Q: What is the target, and where does the binder sit?

A: It is a nucleoside 2-deoxyribosyltransferase from Microbacterium. The binder, a nanobody, sits on a mostly helical patch of its surface. The structures and outcomes here all come from a prediction model, and no binding has been measured.

Q: Here is the target: MLIYIAGPMTGLPEFNYPAFRSAAAELSERGFEVEDPSTNENPTPGDYHGWLRAGLAQLIRCDAVALLDGWEASGGARLEVNVAATLGLRVAPLDAWLAQARQEITA

And the starting nanobody: EVQLVESGGGLVQPGRSLTLSCAASGFTVSNAFMGWYRQAPGKQRELVAAIVRGVIKYADSVKGRFTISRDNAKNSIYLQMNSLRPEDTALYYCAADTDKSPDDAYWGQGTQVTVSS

With each chain numbered sequentially, round 1 makes F33V in the nanobody's CDR1 and R53K in CDR2. What happens?

A: The variant is predicted to bind far worse. In the parent, meaning the best design so far, F33 lies against the target's W71, E72 and R78, while R53 hydrogen-bonds to target N82 and T86. Valine covers less surface and lysine offers fewer hydrogen bonds, but the variant has no reliable pose to show which matters.

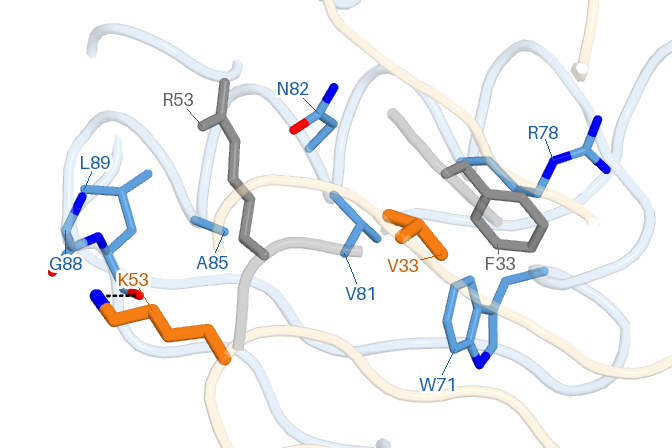
F33V and R53K, with old side chains in gray, new ones in orange, and target residues including W71, R78 and N82 in blue. Dashes in these pictures mark polar contacts in a single prediction; some don't hold up in repeat predictions, and the text doesn't count them.

Q: Round 2 makes D103E and A105V, both in CDR3. What is the effect?

A: Predicted binding is essentially unchanged, so the parent stays. D103 grazes the target's Y48, whereas E103 makes no lasting contact. V105 just reaches target R78, which alanine does not. Only marginal contacts are exchanged.

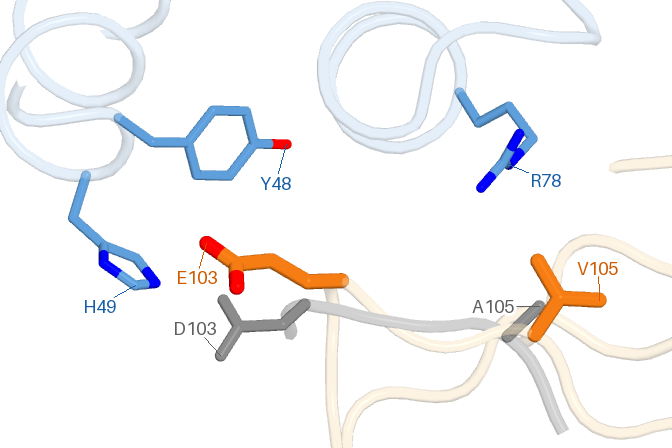
D103E and A105V with target Y48, H49 and R78.

Q: What about V52W and K57N, in CDR2, in round 3?

A: The modelled interface deteriorates sharply. V52 nestles among the target's W71, V81 and N82, and K57 rests on target E72. The variant cannot be placed with confidence. Tryptophan may be too bulky for the valine's space, and asparagine removes a positive charge beside an acid.

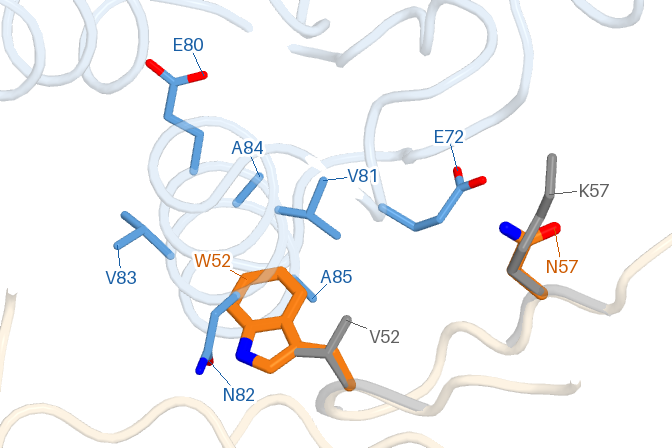
V52W and K57N with target E72, V81 and N82.

Q: Round 4 pairs R53E with D97Q in CDR3. How does it fare?

A: It is predicted to bind much worse, with no dependable pose. The parent's D97 forms a salt bridge with the target's R78, which neutral glutamine cannot do. R53E also reverses the charge beside target N82 and T86. Either could be responsible.

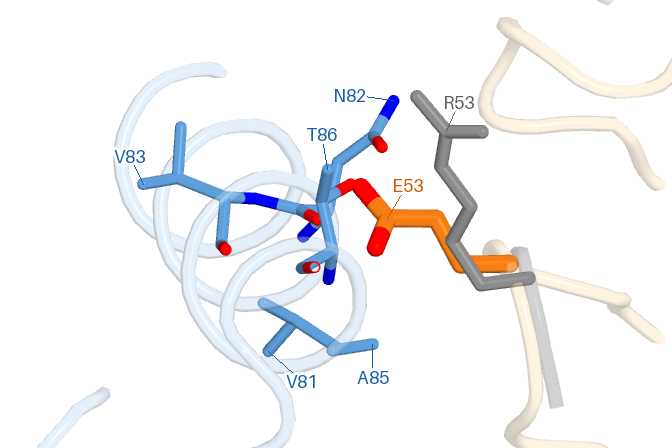
R53E with target N82, A85 and T86.

Q: And F33E with D103E in round 5?

A: Predicted binding falls steeply, and the placement becomes uncertain. D103E makes little apparent difference in round 2, so suspicion falls on F33E, which swaps an aromatic face for a negative charge near the target's W71 and acidic E72.

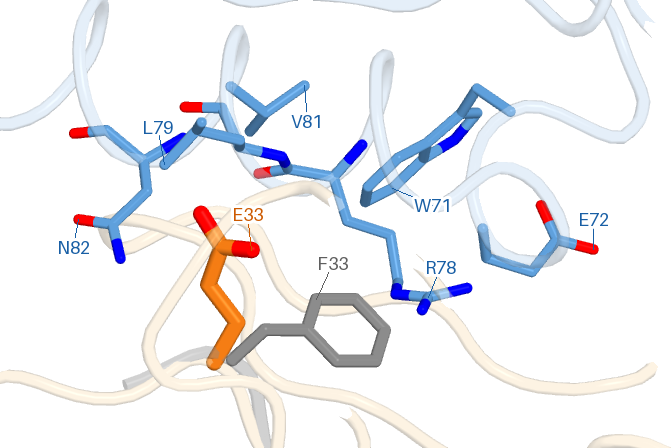
F33E with target W71, E72 and R78.

Q: Round 6 brings R53I and, in CDR3, P102T. What follows?

A: The modelled interface deteriorates badly, leaving no clear pose. Isoleucine cannot make arginine's hydrogen bonds to the target's N82 and T86. P102 only brushes target Y48, but replacing a proline could reshape the loop.

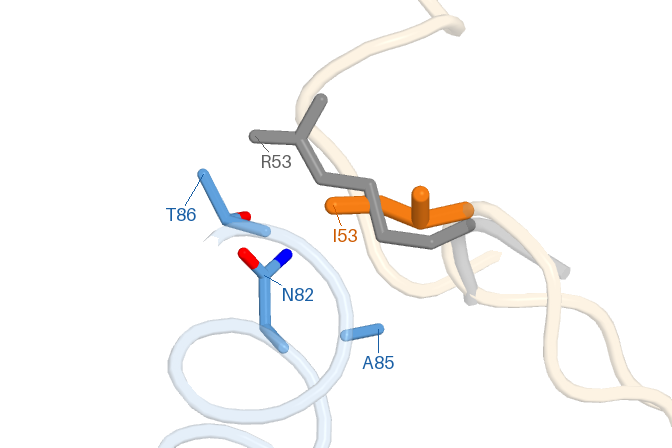
R53I with target N82, A85 and T86.

Q: What do D97E and P102N do in round 7?

A: This pair is predicted to bind far worse, and its contacts cannot be trusted. Glutamate keeps the charge that pairs with the target's R78, but its extra carbon may spoil the geometry. Losing the proline near target Y48 may also contribute.

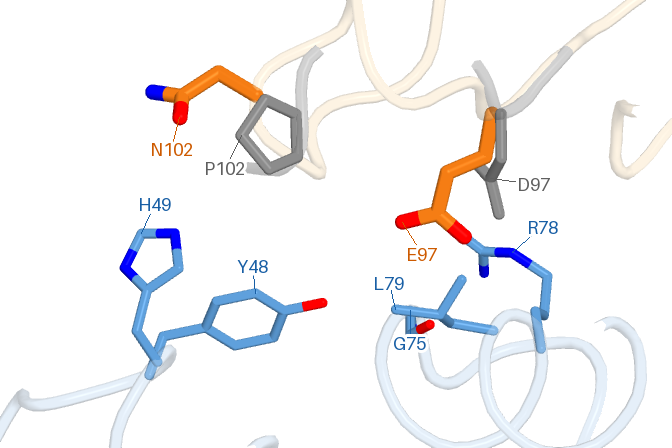
D97E and P102N with target Y48, G75 and R78.

Q: Round 8 tries R53N and K57L. How do they compare?

A: Predicted binding is worse, again without a settled pose. Both mutations shorten a long, positive side chain, which plausibly gives up R53's reach to the target's N82 and T86 and K57's attraction to target E72.

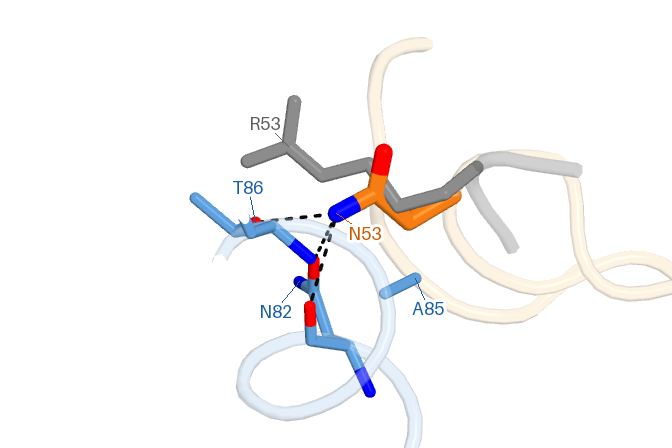
R53N with target N82, A85 and T86.

Q: And round 9, with P102G and A105M?

A: The modelled interface improves greatly, and this becomes the parent. Where proline only skims the target's Y48, G102 makes a backbone hydrogen bond to target R78. M105 lies against that same arginine, which A105 does not reach. Glycine may free the loop to settle while methionine adds packing, though their shares cannot be separated. R53 meanwhile stops packing against target T86.

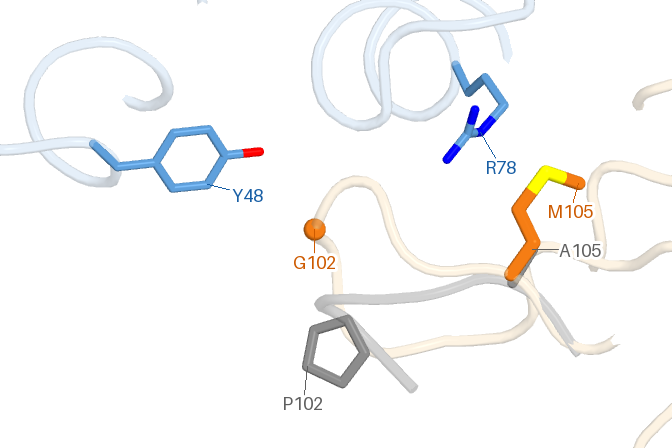
P102G and A105M with target Y48 and R78.

Q: Round 10 makes F33K and G102R. What is the result?

A: The variant is predicted to bind much worse and finds no convincing position. Both parent residues contact the target's R78, so two new positive charges could repel it. The aromatic ring and glycine's flexibility also disappear.

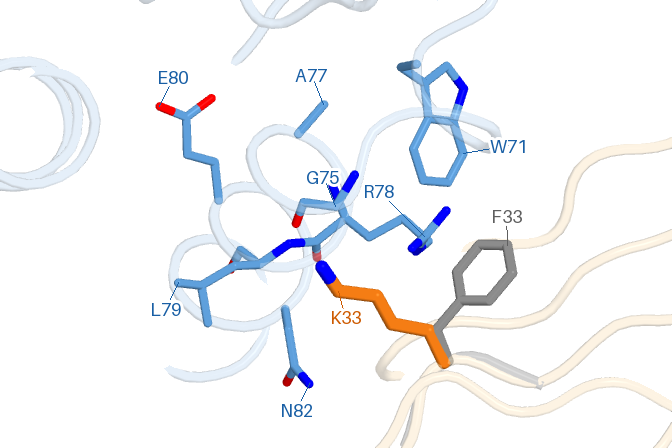
F33K with target W71, R78 and N82.

Q: How about F33Y and D103Y in round 11?

A: The modelled interface deteriorates. Y33 keeps phenylalanine's contacts with the target's W71, E72 and R78. In this parent D103 hydrogen-bonds to the backbone of target G75, and Y103 trades that bond for packing against target Y48. The trade may explain the decline, though Y33's added hydroxyl could also cost something.

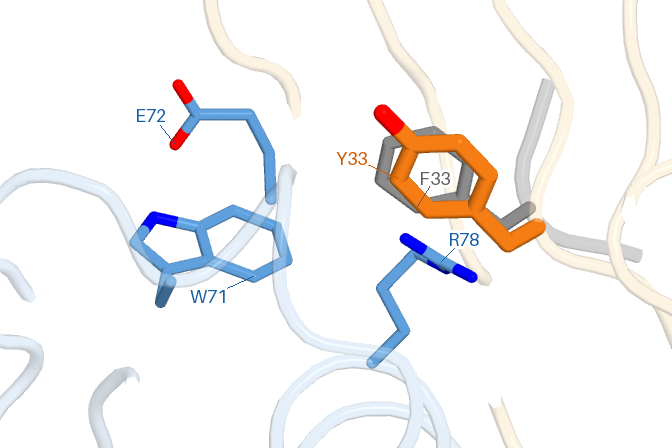
F33Y with target W71, E72 and R78.

Q: Round 12 changes CDR3 with K100Y and S101H. What happens?

A: It is predicted to bind better, and both mutations carry forward. K100 has no stable contact, whereas Y100 lies against the target's R78 and L79, hydrogen-bonds to its N82 and makes a backbone bond to its Y48. A ring with a polar tip seems to suit this mixed surface. H101, like serine, touches only lightly. G102's backbone now bonds to target Y48, and D103's to target R78.

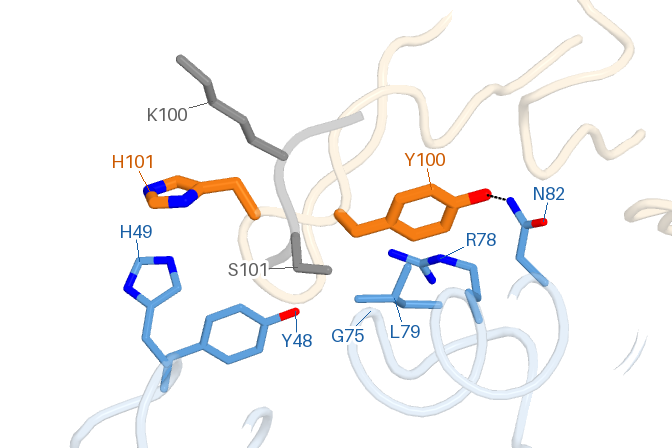
K100Y and S101H with target Y48, H49, R78, L79 and N82.

Q: What of F33A and D97G in round 13?

A: Predicted binding drops heavily, and no reliable pose remains. The mutations strip away the ring against the target's W71, E72 and R78 and the salt bridge to that arginine, probably removing two supports at once.

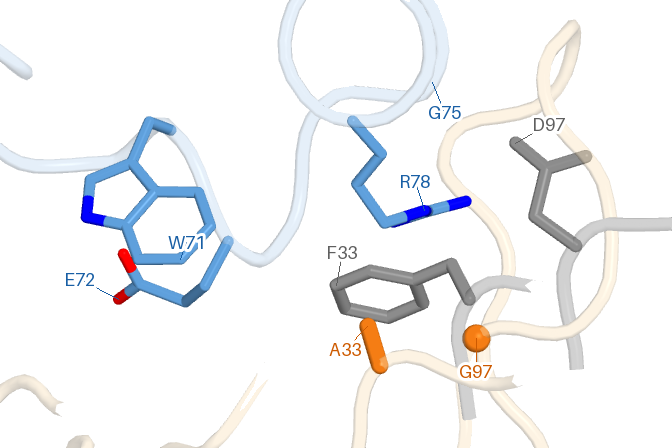
F33A and D97G with target W71, E72 and R78.

Q: Round 14 combines G102M and M105W. How does that go?

A: The modelled interface deteriorates severely. W105 still meets the target's R78, but M102 leans on target Y48 in place of glycine's backbone bond. D103 also loses its bonds to target G75 and R78, suggesting that the added bulk displaces the loop.

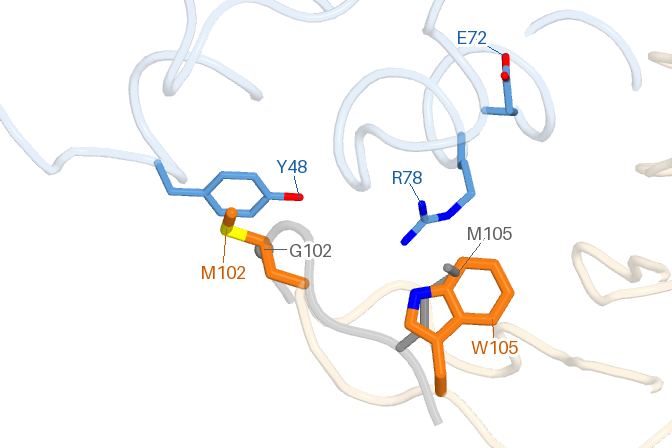
G102M and M105W with target Y48, E72 and R78.

Q: And R53K with H101E in round 15?

A: This variant is predicted to bind better and takes over as parent. E101 hydrogen-bonds to the target's H49, which H101 only grazes. K53 stays against target N82 and A85 but lacks arginine's hydrogen bonds, so those appear dispensable here. That hints at F33V as the problem in round 1, although the parents differ.

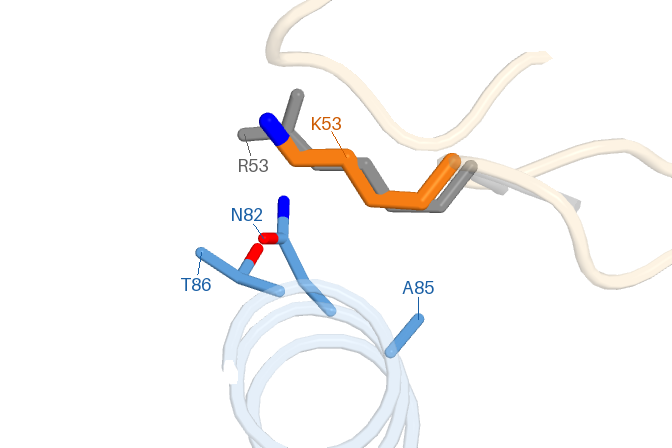
R53K with target N82, A85 and T86.

Q: Round 16 makes K57E and G102P. What comes of it?

A: Predicted binding is far worse. In this parent K57 forms a salt bridge with the target's E72, while E57 contacts only target W71 and P93, consistent with like charges repelling. Proline, which has no backbone NH, loses the bond to target Y48, and D103 loses its bonds to target G75 and R78.

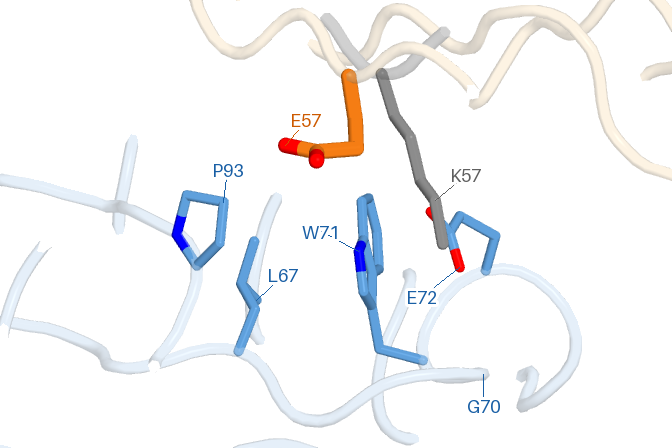
K57E with target W71, E72 and P93.

Q: What about F33Y and V52T in round 17?

A: The modelled interface deteriorates greatly. Y33 keeps the ring's partners, but T52 retains only the target's W71, losing its V81 and N82. Threonine's hydroxyl may sit poorly in this largely nonpolar spot, though F33Y could share the blame. Nearby, K53 trades target N82 for a hydrogen bond to T86, V55 gains target L67, and K57 leaves target W71.

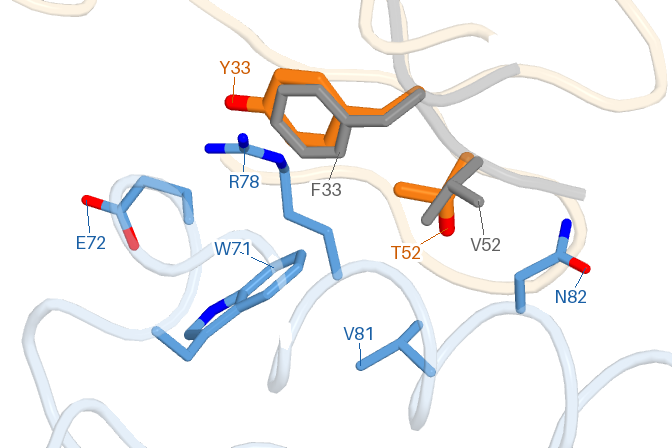
F33Y and V52T with target W71, R78, V81 and N82.

Q: Which design is best overall?

A: The round 15 design, which carries R53K, K100Y, S101E, P102G and A105M. It is predicted to bind far better than the start, with a confidently modelled interface.

Its sequence is: EVQLVESGGGLVQPGRSLTLSCAASGFTVSNAFMGWYRQAPGKQRELVAAIVKGVIKYADSVKGRFTISRDNAKNSIYLQMNSLRPEDTALYYCAADTDYEGDDMYWGQGTQVTVSS

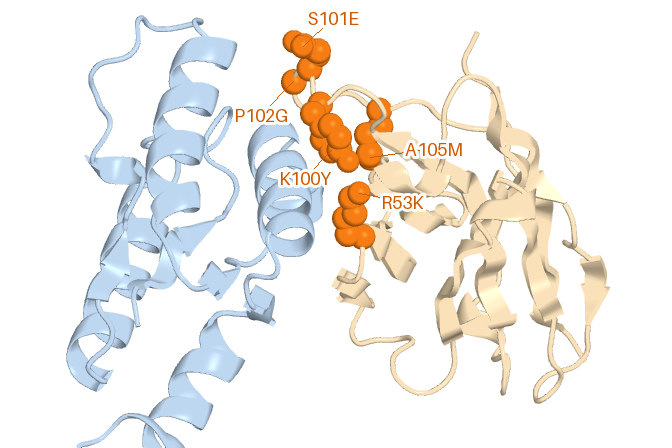
The final complex, with the target in pale blue, the binder in pale orange and side chains that differ from the start as orange spheres.

Q: So what does this target want from a binder?

A: The predictions favor surrounding the target's R78 with phenylalanine at binder position 33, aspartate at 97, tyrosine at 100 and methionine at 105. They favor a CDR3 that hydrogen-bonds through E101, G102 and D103 to target H49, Y48 and G75. In CDR2, valines at 52 and 55 cover target W71 and V81, a positive residue at 57 pairs with target E72, and lysine suffices at 53.

The patterns to avoid are small or charged residues at 33, bulk or polarity at 52, an acid at 57, and replacing D97 or G102. Because the mutations all come in pairs, these preferences for single positions remain inferences.